Mutating a minibinder against an ArsR family regulator

The target was an ArsR family transcriptional regulator from Gammaproteobacteria.

Target sequence: MMSPTEFFKTLSDATRLRCLFLLSQCKSLCVCDFMEILDAPQSRISRHFKYLRDAGLVTDERKDQWVHYRINPELAPQWRDMLKQNMNHIRGQQPFVDDLARLKVYLERGCC

Starting binder sequence: GWSEGERRERRREAVEEIRRILRETSARREGLGDYLMGRLHDYGLTPEEKLEVIERVMEVATPEQRRVLESMREYALRVIRRRRAQ

Co-folded model of the target and the binder:
């Protein structure tokens, strides 16, 4: 079970927070989506997702040539609720407003 | 910013690297599309330049290699189209 300190530490990085925000707005996204939306190198995205996966916040699915990430469906309700509240609180602030606008370009690849 | 000569050199380097990776890696390896697109992105290429590189590699690709390259081309085209539709 993730401790509160681990939860908040995981959220304390700007790039990881933006990644989690994007995942909160759709079912799943591939590594390329994050690279394009955040304008960040693959190595940075991959490193952050290793951290998020190790913390239990996200899971991945390898679909042929593409890796898709999603919020961990097994995440405890308390952490899921806290994540949802955090994302609702920040969605009206930059950079999340712009991130959401860019996300709409990529919705067809595993995003509802 | 990059001069046109520098951008052309980056595209040439990207073609060579993608071809090298495809020679060294099974085209069926999971996540290869993400990896190759990441390499193109790290070269600082625009979506249009990524498409150009993908198409140049496809000219000499084996049928197995074409499968991942076609998926990458589809992704690049989708990004280009959506940005232009705005």
């Amino acid at each position: 079970m993730m401790s509160p300190t681990e939860f908040f530490k995981t959220l304390s990085d700007a790039t990881r927070l933006r990644c989690l925000f994007l995942l909160s707005q759709c079912k799943s996204l591939c590594v390329c989506d994050f690279m394009e939306i955040l304008d960040a190198p693959q190595s940075r995205i991959s490193r952050h997702f290793k951290y998020l996966r190790d913390a239990g916040l996200v899971t991945d699915e390898r679909k042929d040539q593409w890796v898709h990430y999603r919020i961990n469906p097994e995440l405890a309700p308390q952490w899921r609720d806290m994540l949802k509240q955090n994302m609702n609180h920040i969605r009206g602030q930059q950079p999340f407003v712009d991130d959401l606008a860019r996300l709409k370009v990529y919705l067809e690849r595993g995003c509802c | 910013g990059w001069s046109e000569g520098e951008r052309r050199e980056r595209r040439r380097e990207a073609v060579e690297e993608i071809r090298r990776i495809l020679r060294e890696t099974s085209a069926r390896r999971e996540g290869l599309g993400d990896y190759l697109m990441g390499r193109l992105h790290d070269y600082g290429l625009t979506p249009e330049e990524k498409l150009e590189v993908i198409e140049r590699v496809m000219e000499v690709a084996t049928p197995e290699q074409r499968r991942v390259l076609e998926s990458m081309r589809e992704y690049a085209l989708r990004v280009i189209r959506r940005r232009r539709a705005q």

All structures and effects described here are predictions from a structural model, and none was verified by measurement.

What S71Y produced was weaker predicted binding. In the binder's fourth helix, Ser71 had rested against the target's Trp66 and hydrogen-bonded to it. With tyrosine there, the binder could not be placed reliably on the target, perhaps because the ring needed more room than the site offered. The starting sequence remained the working design, the best so far and the basis for the next variant.

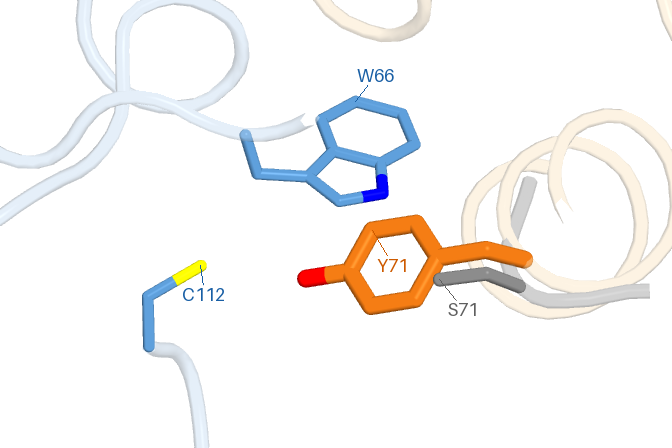
S71Y is shown near target Trp66 and Cys112, with the old side chain in gray, the new one in orange and target residues in blue. The close-ups each come from a single predicted structure, whose polar contacts are dashed; the discussion ignores those that don't recur across predictions.

When M72W+R78A was made, modelled recognition of the target deteriorated sharply. Both positions lay in the binder's fourth helix, where Met72 had touched target Trp66 and Arg78 had formed a salt bridge with target Glu108. The variant had no dependable binding arrangement and was dropped. Crowding by tryptophan or loss of the charge pair could have been responsible.

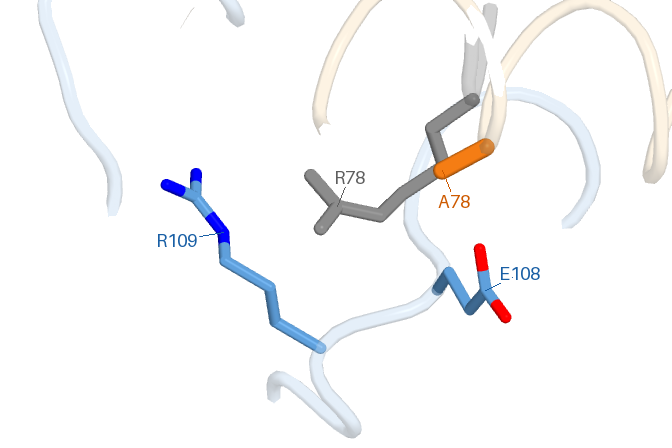
R78A is shown with target Glu108 and Arg109.

The R29D+H41F+Y75R+V79F variant was predicted to bind far less tightly than the working design. Binder Tyr75 had hydrogen-bonded to target Cys32 and Asp33 and leaned on Trp66, while binder His41 and Val79 had met target Met35 and Tyr106, respectively. Arg29, in a binder loop, had no regular partner. Losing the well-connected tyrosine was a plausible cost, but the uncertain complex left the cause open.

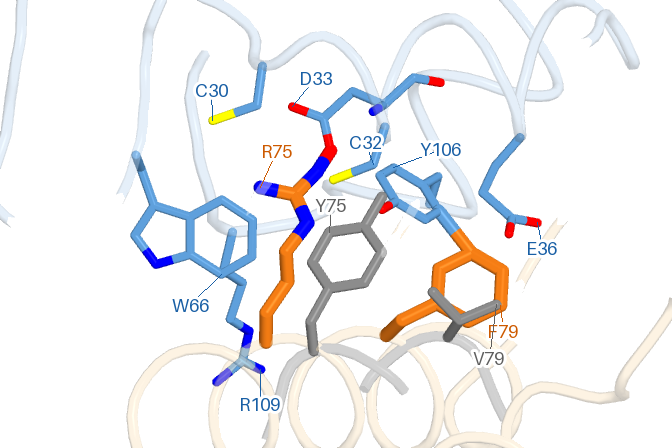
Y75R and V79F are shown with target residues including Cys32, Asp33, Trp66 and Tyr106.

H41L+R67H+V79R+R83N produced much weaker computed binding. It removed the binder arginines that had formed salt bridges with target Asp64 and Glu36, and replaced the side chains lying against target Met35 and Tyr106. No trustworthy placement emerged. Histidine and asparagine are shorter than arginine and usually neutral, so lost charge pairing may have contributed.

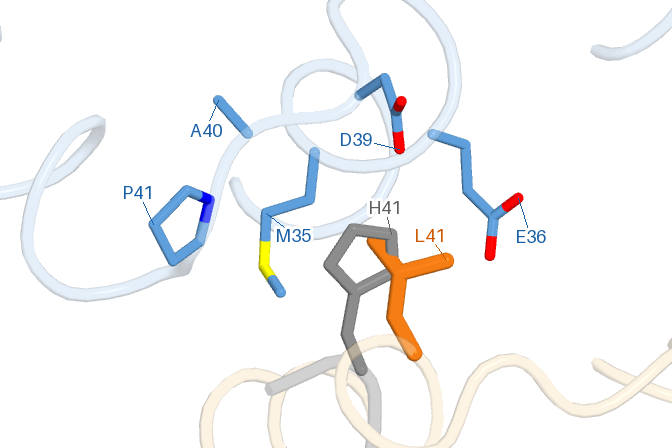
H41L is shown with target Met35, Glu36, Asp39, Ala40 and Pro41.

With R39H, predicted recognition of the target continued essentially unaltered. Neither arginine nor histidine at this site in the binder's second helix engaged the target consistently. Elsewhere, the salt bridge from binder Arg67 to target Asp64 disappeared, suggesting that it mattered little. The mutation was not kept.

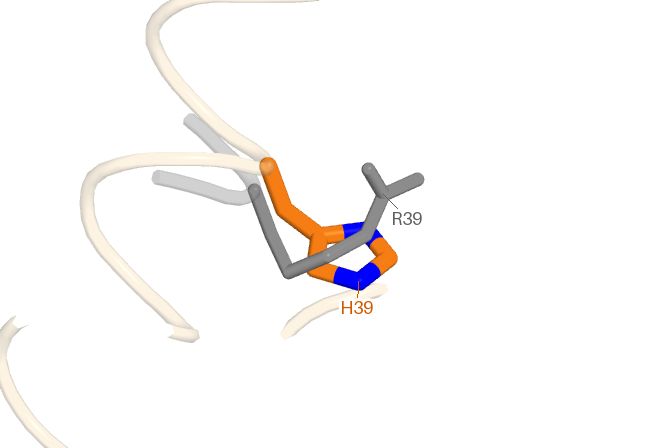
R39H is shown with no target residue near enough to draw.

The A27S+E30R+M37V+V79L variant was expected to bind less tightly than the working design. In the binder's loop, Ala27 had grazed target Gln65 and Glu30 had lain against target Arg62. Binder Met37 had reached target Cys32 and Trp66, and binder Val79 had touched target Tyr106. The new contacts could not be established. Possible costs included placing one arginine beside another and shortening residue 37 to valine, which is also less suited to a helix.

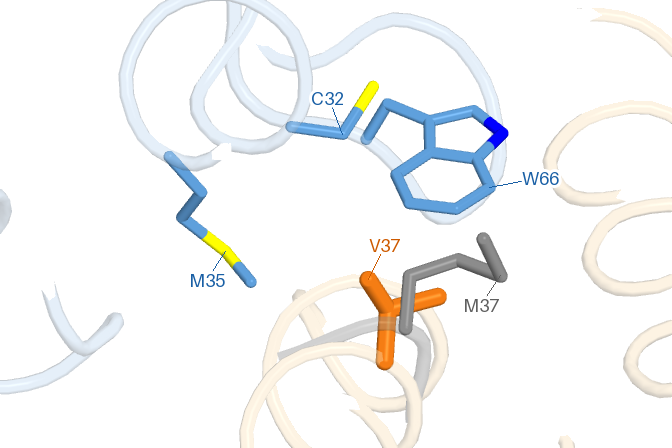
M37V is shown with target Cys32, Met35 and Trp66.

What Y35F produced was roughly unchanged binding in the model. The ring, in the binder's second helix, only brushed target Gln42 with or without its hydroxyl group, consistent with a peripheral role. Neighbouring binder Asp34 lost its hydrogen bond to the backbone of target Cys32 at no evident cost. The working design stayed as it was.

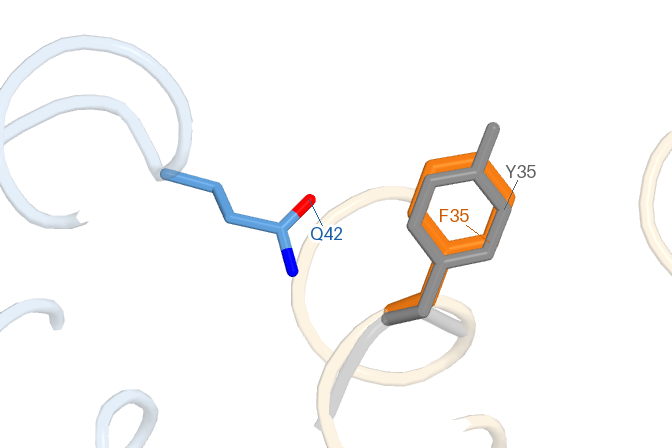
Y35F is shown beside target Gln42.

Once G33Y+D34E was introduced, predicted recognition deteriorated greatly. Early in the binder's second helix, Gly33 and Asp34 had both made backbone hydrogen bonds with the backbone of target Gln65. Asp34 had also contacted target Val31, Cys32, Gln42, Trp66 and Val67. The model could not settle on a complex for the variant. Backbones this close may leave little space for a tyrosine in place of glycine, although the longer glutamate could also have interfered.

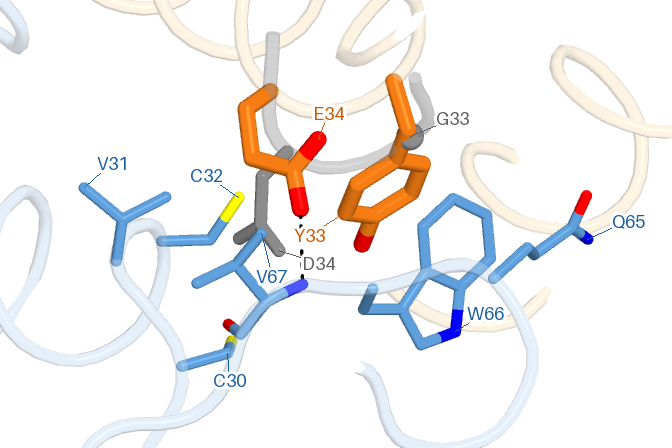
G33Y+D34E is shown with target residues including Val31, Cys32, Gln65, Trp66 and Val67.

The R39E+H41F+R82L+R83F variant was computed to bind far less tightly than the working design, and its position on the target was uncertain. Near the binder's end, Arg82 had hydrogen-bonded to the backbone of target Lys104 and Val105. Binder Arg83 had formed a salt bridge with target Glu36 and a hydrogen bond with Tyr106. Leucine and phenylalanine side chains can make none of these bonds, a possible explanation that could not be separated from the changes at 39 and 41.

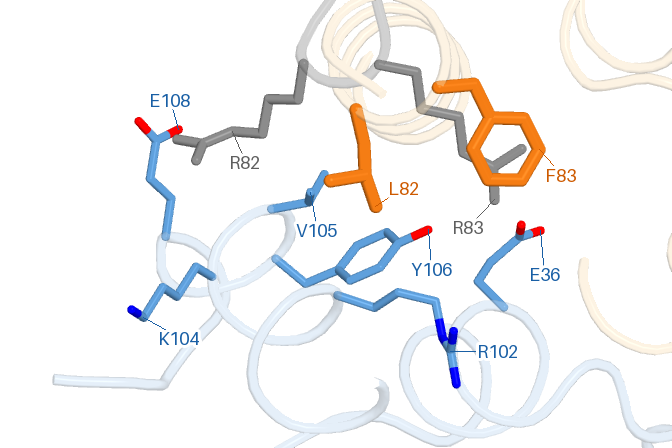
R82L and R83F are laid onto the earlier design's pose, near target residues including Glu36, Lys104, Val105 and Tyr106.

E30M+K50G gave weaker predicted binding. Binder Glu30 had sat against target Arg62, and Lys50, in the binder's third helix, had paired with target Glu36. Glycine removed that positive charge and may have loosened the helix, but there was no reliable complex in which to examine either mutation. The starting sequence was still the working design.

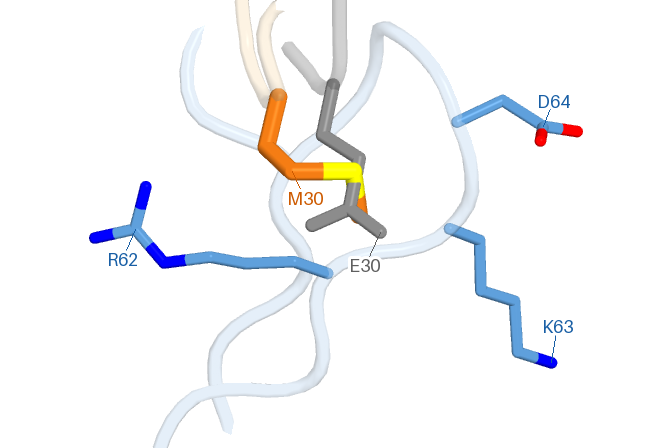
E30M is shown with target Arg62, Lys63 and Asp64.

When V68L+R82I was made, modelled recognition of the target improved. In the binder's fourth helix, Leu68 lay against target Gln65 as valine had. Binder Ile82 gave up arginine's hydrogen bonds and nestled against target Val105, Tyr106 and Arg109, whose carbon-rich portions plausibly suited a compact nonpolar side chain. Binder Gly31 also gained a backbone hydrogen bond with target Gln65, while binder Tyr75 traded contact with target Trp66 for Cys112. Neither mutation could be credited alone, and both entered the working design.

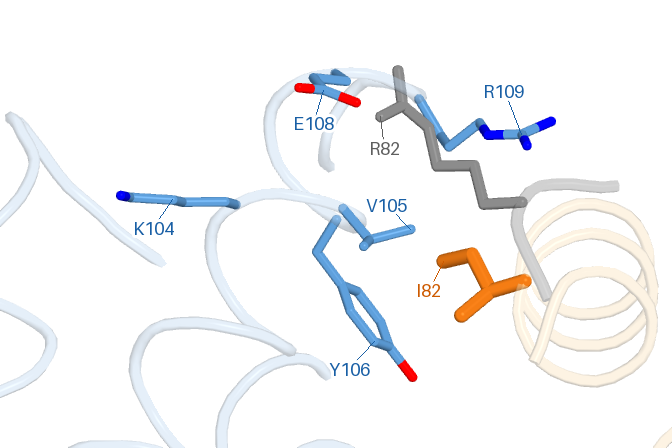
R82I is shown with target Lys104, Val105, Tyr106, Glu108 and Arg109.

The L68R variant was predicted to bind about as tightly as this new working design. Binder Arg68 still lay against target Gln65 and added a hydrogen bond to it through the backbone. Binder Glu30 gained a salt bridge with target Arg62, but the binder's loop lost hydrogen bonds to target Asp64 and Gln65. These changes may have cancelled out, and Leu68 was retained.

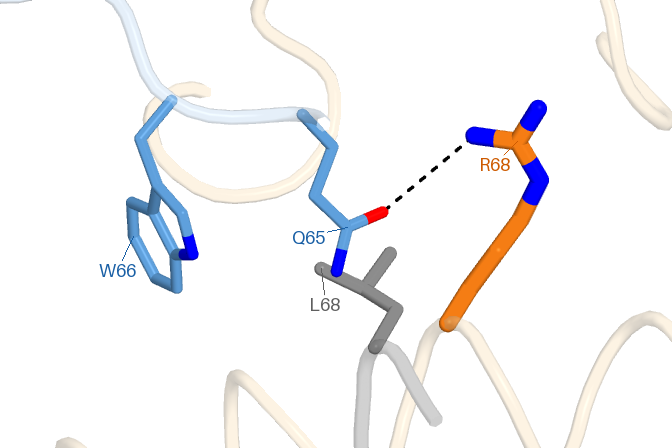
L68R is shown with target Gln65 and Trp66.

What R28K+G33S produced was weaker computed binding. Binder loop residue 28 only skimmed target Gln65 in either form. Binder Ser33 kept the backbone bond to Gln65 and added contact with it and Trp66, yet binder Gly31 lost its backbone bond to target Asp64. As the variant containing G33Y had also suggested, a side chain at 33 might disturb the close approach of the chains, though neither variant isolated this position.

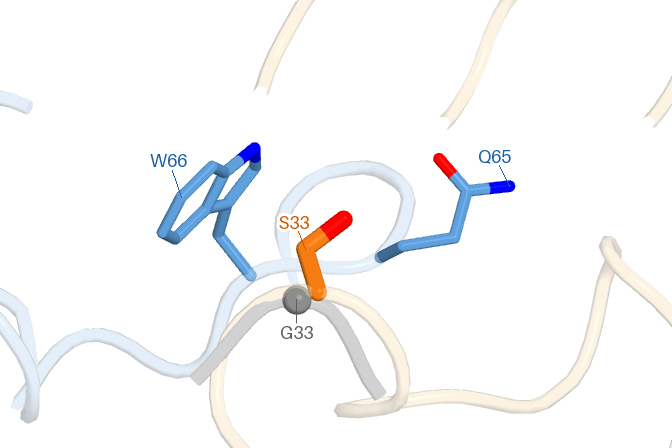
G33S is shown with target Gln65 and Trp66.

With R29D+D34Q+H41F+Y75R, predicted recognition deteriorated. Binder Gln34 lacked aspartate's hydrogen bonds to the backbone of target Val31, Cys32 and Val67. Binder Arg75 formed a salt bridge with target Asp33 but lost tyrosine's bonds to the backbone there and at Cys32. Meanwhile, binder Phe41 spread across target Met35, Ala40 and Pro41, and binder residue 29 stayed peripheral. Any benefit from the new contacts was apparently outweighed, and the variant was set aside.

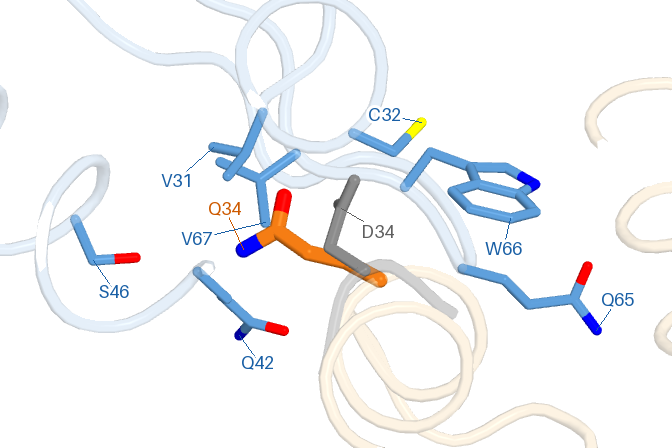
D34Q is shown with target residues including Val31, Cys32, Gln65 and Val67.

The E30F+R81M variant was expected to bind about as tightly as the working design. In the binder's loop, Phe30 touched target Arg62 and Val67 instead of Lys63, while neighbouring binder Gly31 lost its backbone bond to target Asp64, possibly an even trade. Binder residue 81 scarcely reached target Arg109 before or after. Neither mutation was carried forward.

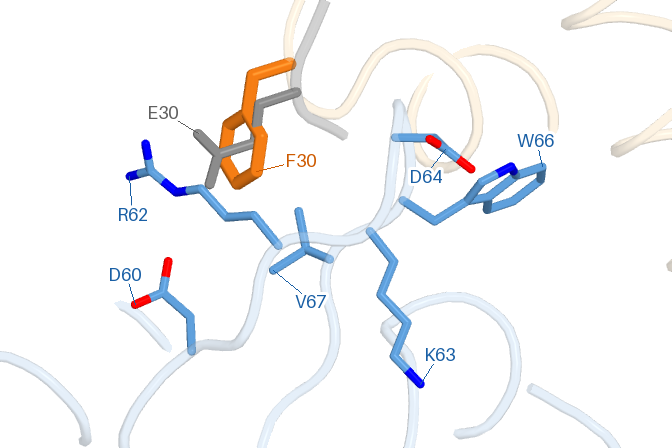
E30F is shown with target residues including Arg62, Lys63, Asp64 and Val67.

M37W produced much tighter predicted binding. In the binder's second helix, methionine had touched target Trp66. Tryptophan instead lay against target Cys32, Met35 and Glu36 and hydrogen-bonded to Glu36. Its broad ring system carries an NH donor, which probably suited this patch of sulfur-containing side chains beside an acidic one. Although binder Tyr75 and Arg78 lost contacts with the target's tail, this single mutation accounted for the gain and joined the working design.

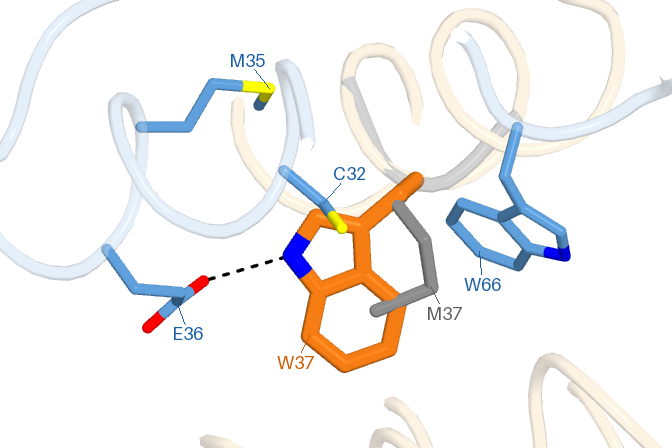
M37W is shown with target Cys32, Met35, Glu36 and Trp66.

When D34L+H41W+S71A+R78N was made, modelled recognition improved. Binder Leu34 exchanged aspartate's hydrogen bonds for a seat among target Val31, Cys32, Gln42 and Val67, with its backbone bonded to that of Gln65. Binder Trp41 extended beyond target Met35 to cover Glu36, Asp39, Ala40 and Pro41. In the binder's fourth helix, Ala71 met target Gln65 instead of Trp66, and Asn78 hydrogen-bonded to the backbone of target Arg109, whereas Arg78 had by then no regular partner. Burying more nonpolar surface was a plausible reason for the gain, but individual contributions were unknown. All four mutations were kept.

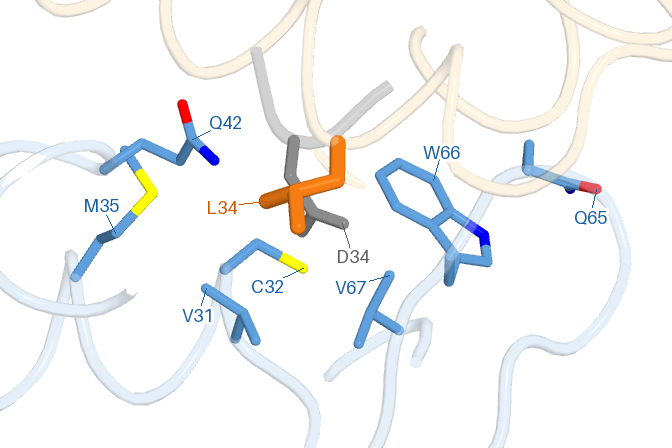
D34L is shown with target residues including Val31, Cys32, Gln42 and Val67.

The E30K+A71S+V79E+I82V variant was predicted to bind far less tightly than the working design, and no dependable complex emerged. Binder Val79 had rested on target Glu36, so glutamate there may have brought like charges together. Shortening binder Ile82 could also have reduced contact with target Val105, Tyr106 and Arg109. Binder Glu30 had only grazed target Asp64 and binder Ala71 had touched Gln65, but effects from those sites could not be excluded. The variant was discarded.

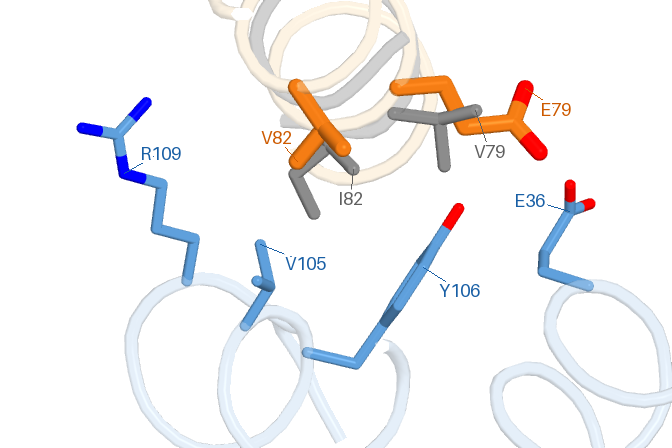
V79E and I82V are laid onto the earlier design's pose, with target Glu36, Val105, Tyr106 and Arg109.

The best design overall therefore carried D34L+M37W+H41W+V68L+S71A+R78N+R82I. It was predicted to bind far better than the starting binder, and its interface was modelled with confidence.

Final binder sequence: GWSEGERRERRREAVEEIRRILRETSARREGLGLYLWGRLWDYGLTPEEKLEVIERVMEVATPEQRRLLEAMREYALNVIRIRRAQ

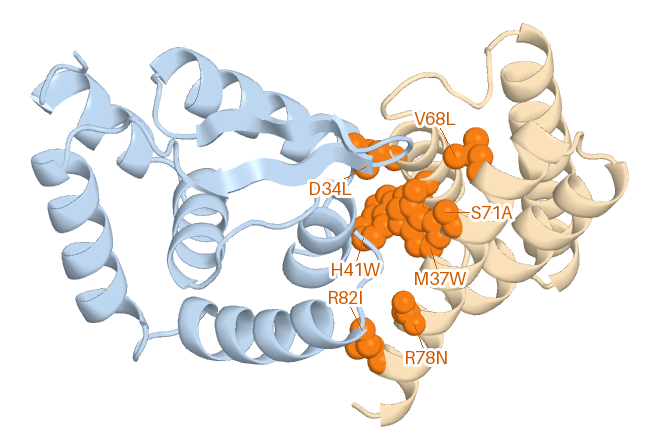
The whole final complex is shown with the target in pale blue, the binder in pale orange and the side chains that differ from the start as orange spheres.

Taken together, the predictions favored large, mostly nonpolar side chains on the contacting face of the binder's second helix. The clearest case was tryptophan at 37, which finally lay against target Met35 and hydrogen-bonded to Glu36. Leucine at 34, beside target Val31 and Val67, and tryptophan at 41, reaching target Ala40 and Pro41, were supported only as part of a group. Nearby, binder Gly31 and Gly33 paired their backbones with target Asp64 and Gln65.

Along the binder's fourth helix, the favored design had Leu68 and a small Ala71 against target Gln65, Met72 against target Trp66, and Tyr75 bonded to target Cys32 and Asp33. Position 68 also tolerated arginine. Farther along, binder Asn78 bonded to the backbone of target Arg109, nonpolar Ile82 covered target Val105 and Tyr106, and neutral Val79 and positive Arg83 met target Glu36.

The predictions argued directly against a bulky tyrosine at binder position 71. Less certainly, because the mutations came in combinations, they disfavored adding a side chain at 33, shrinking 37, replacing Tyr75 or Arg83, and placing a negative charge beside target Glu36.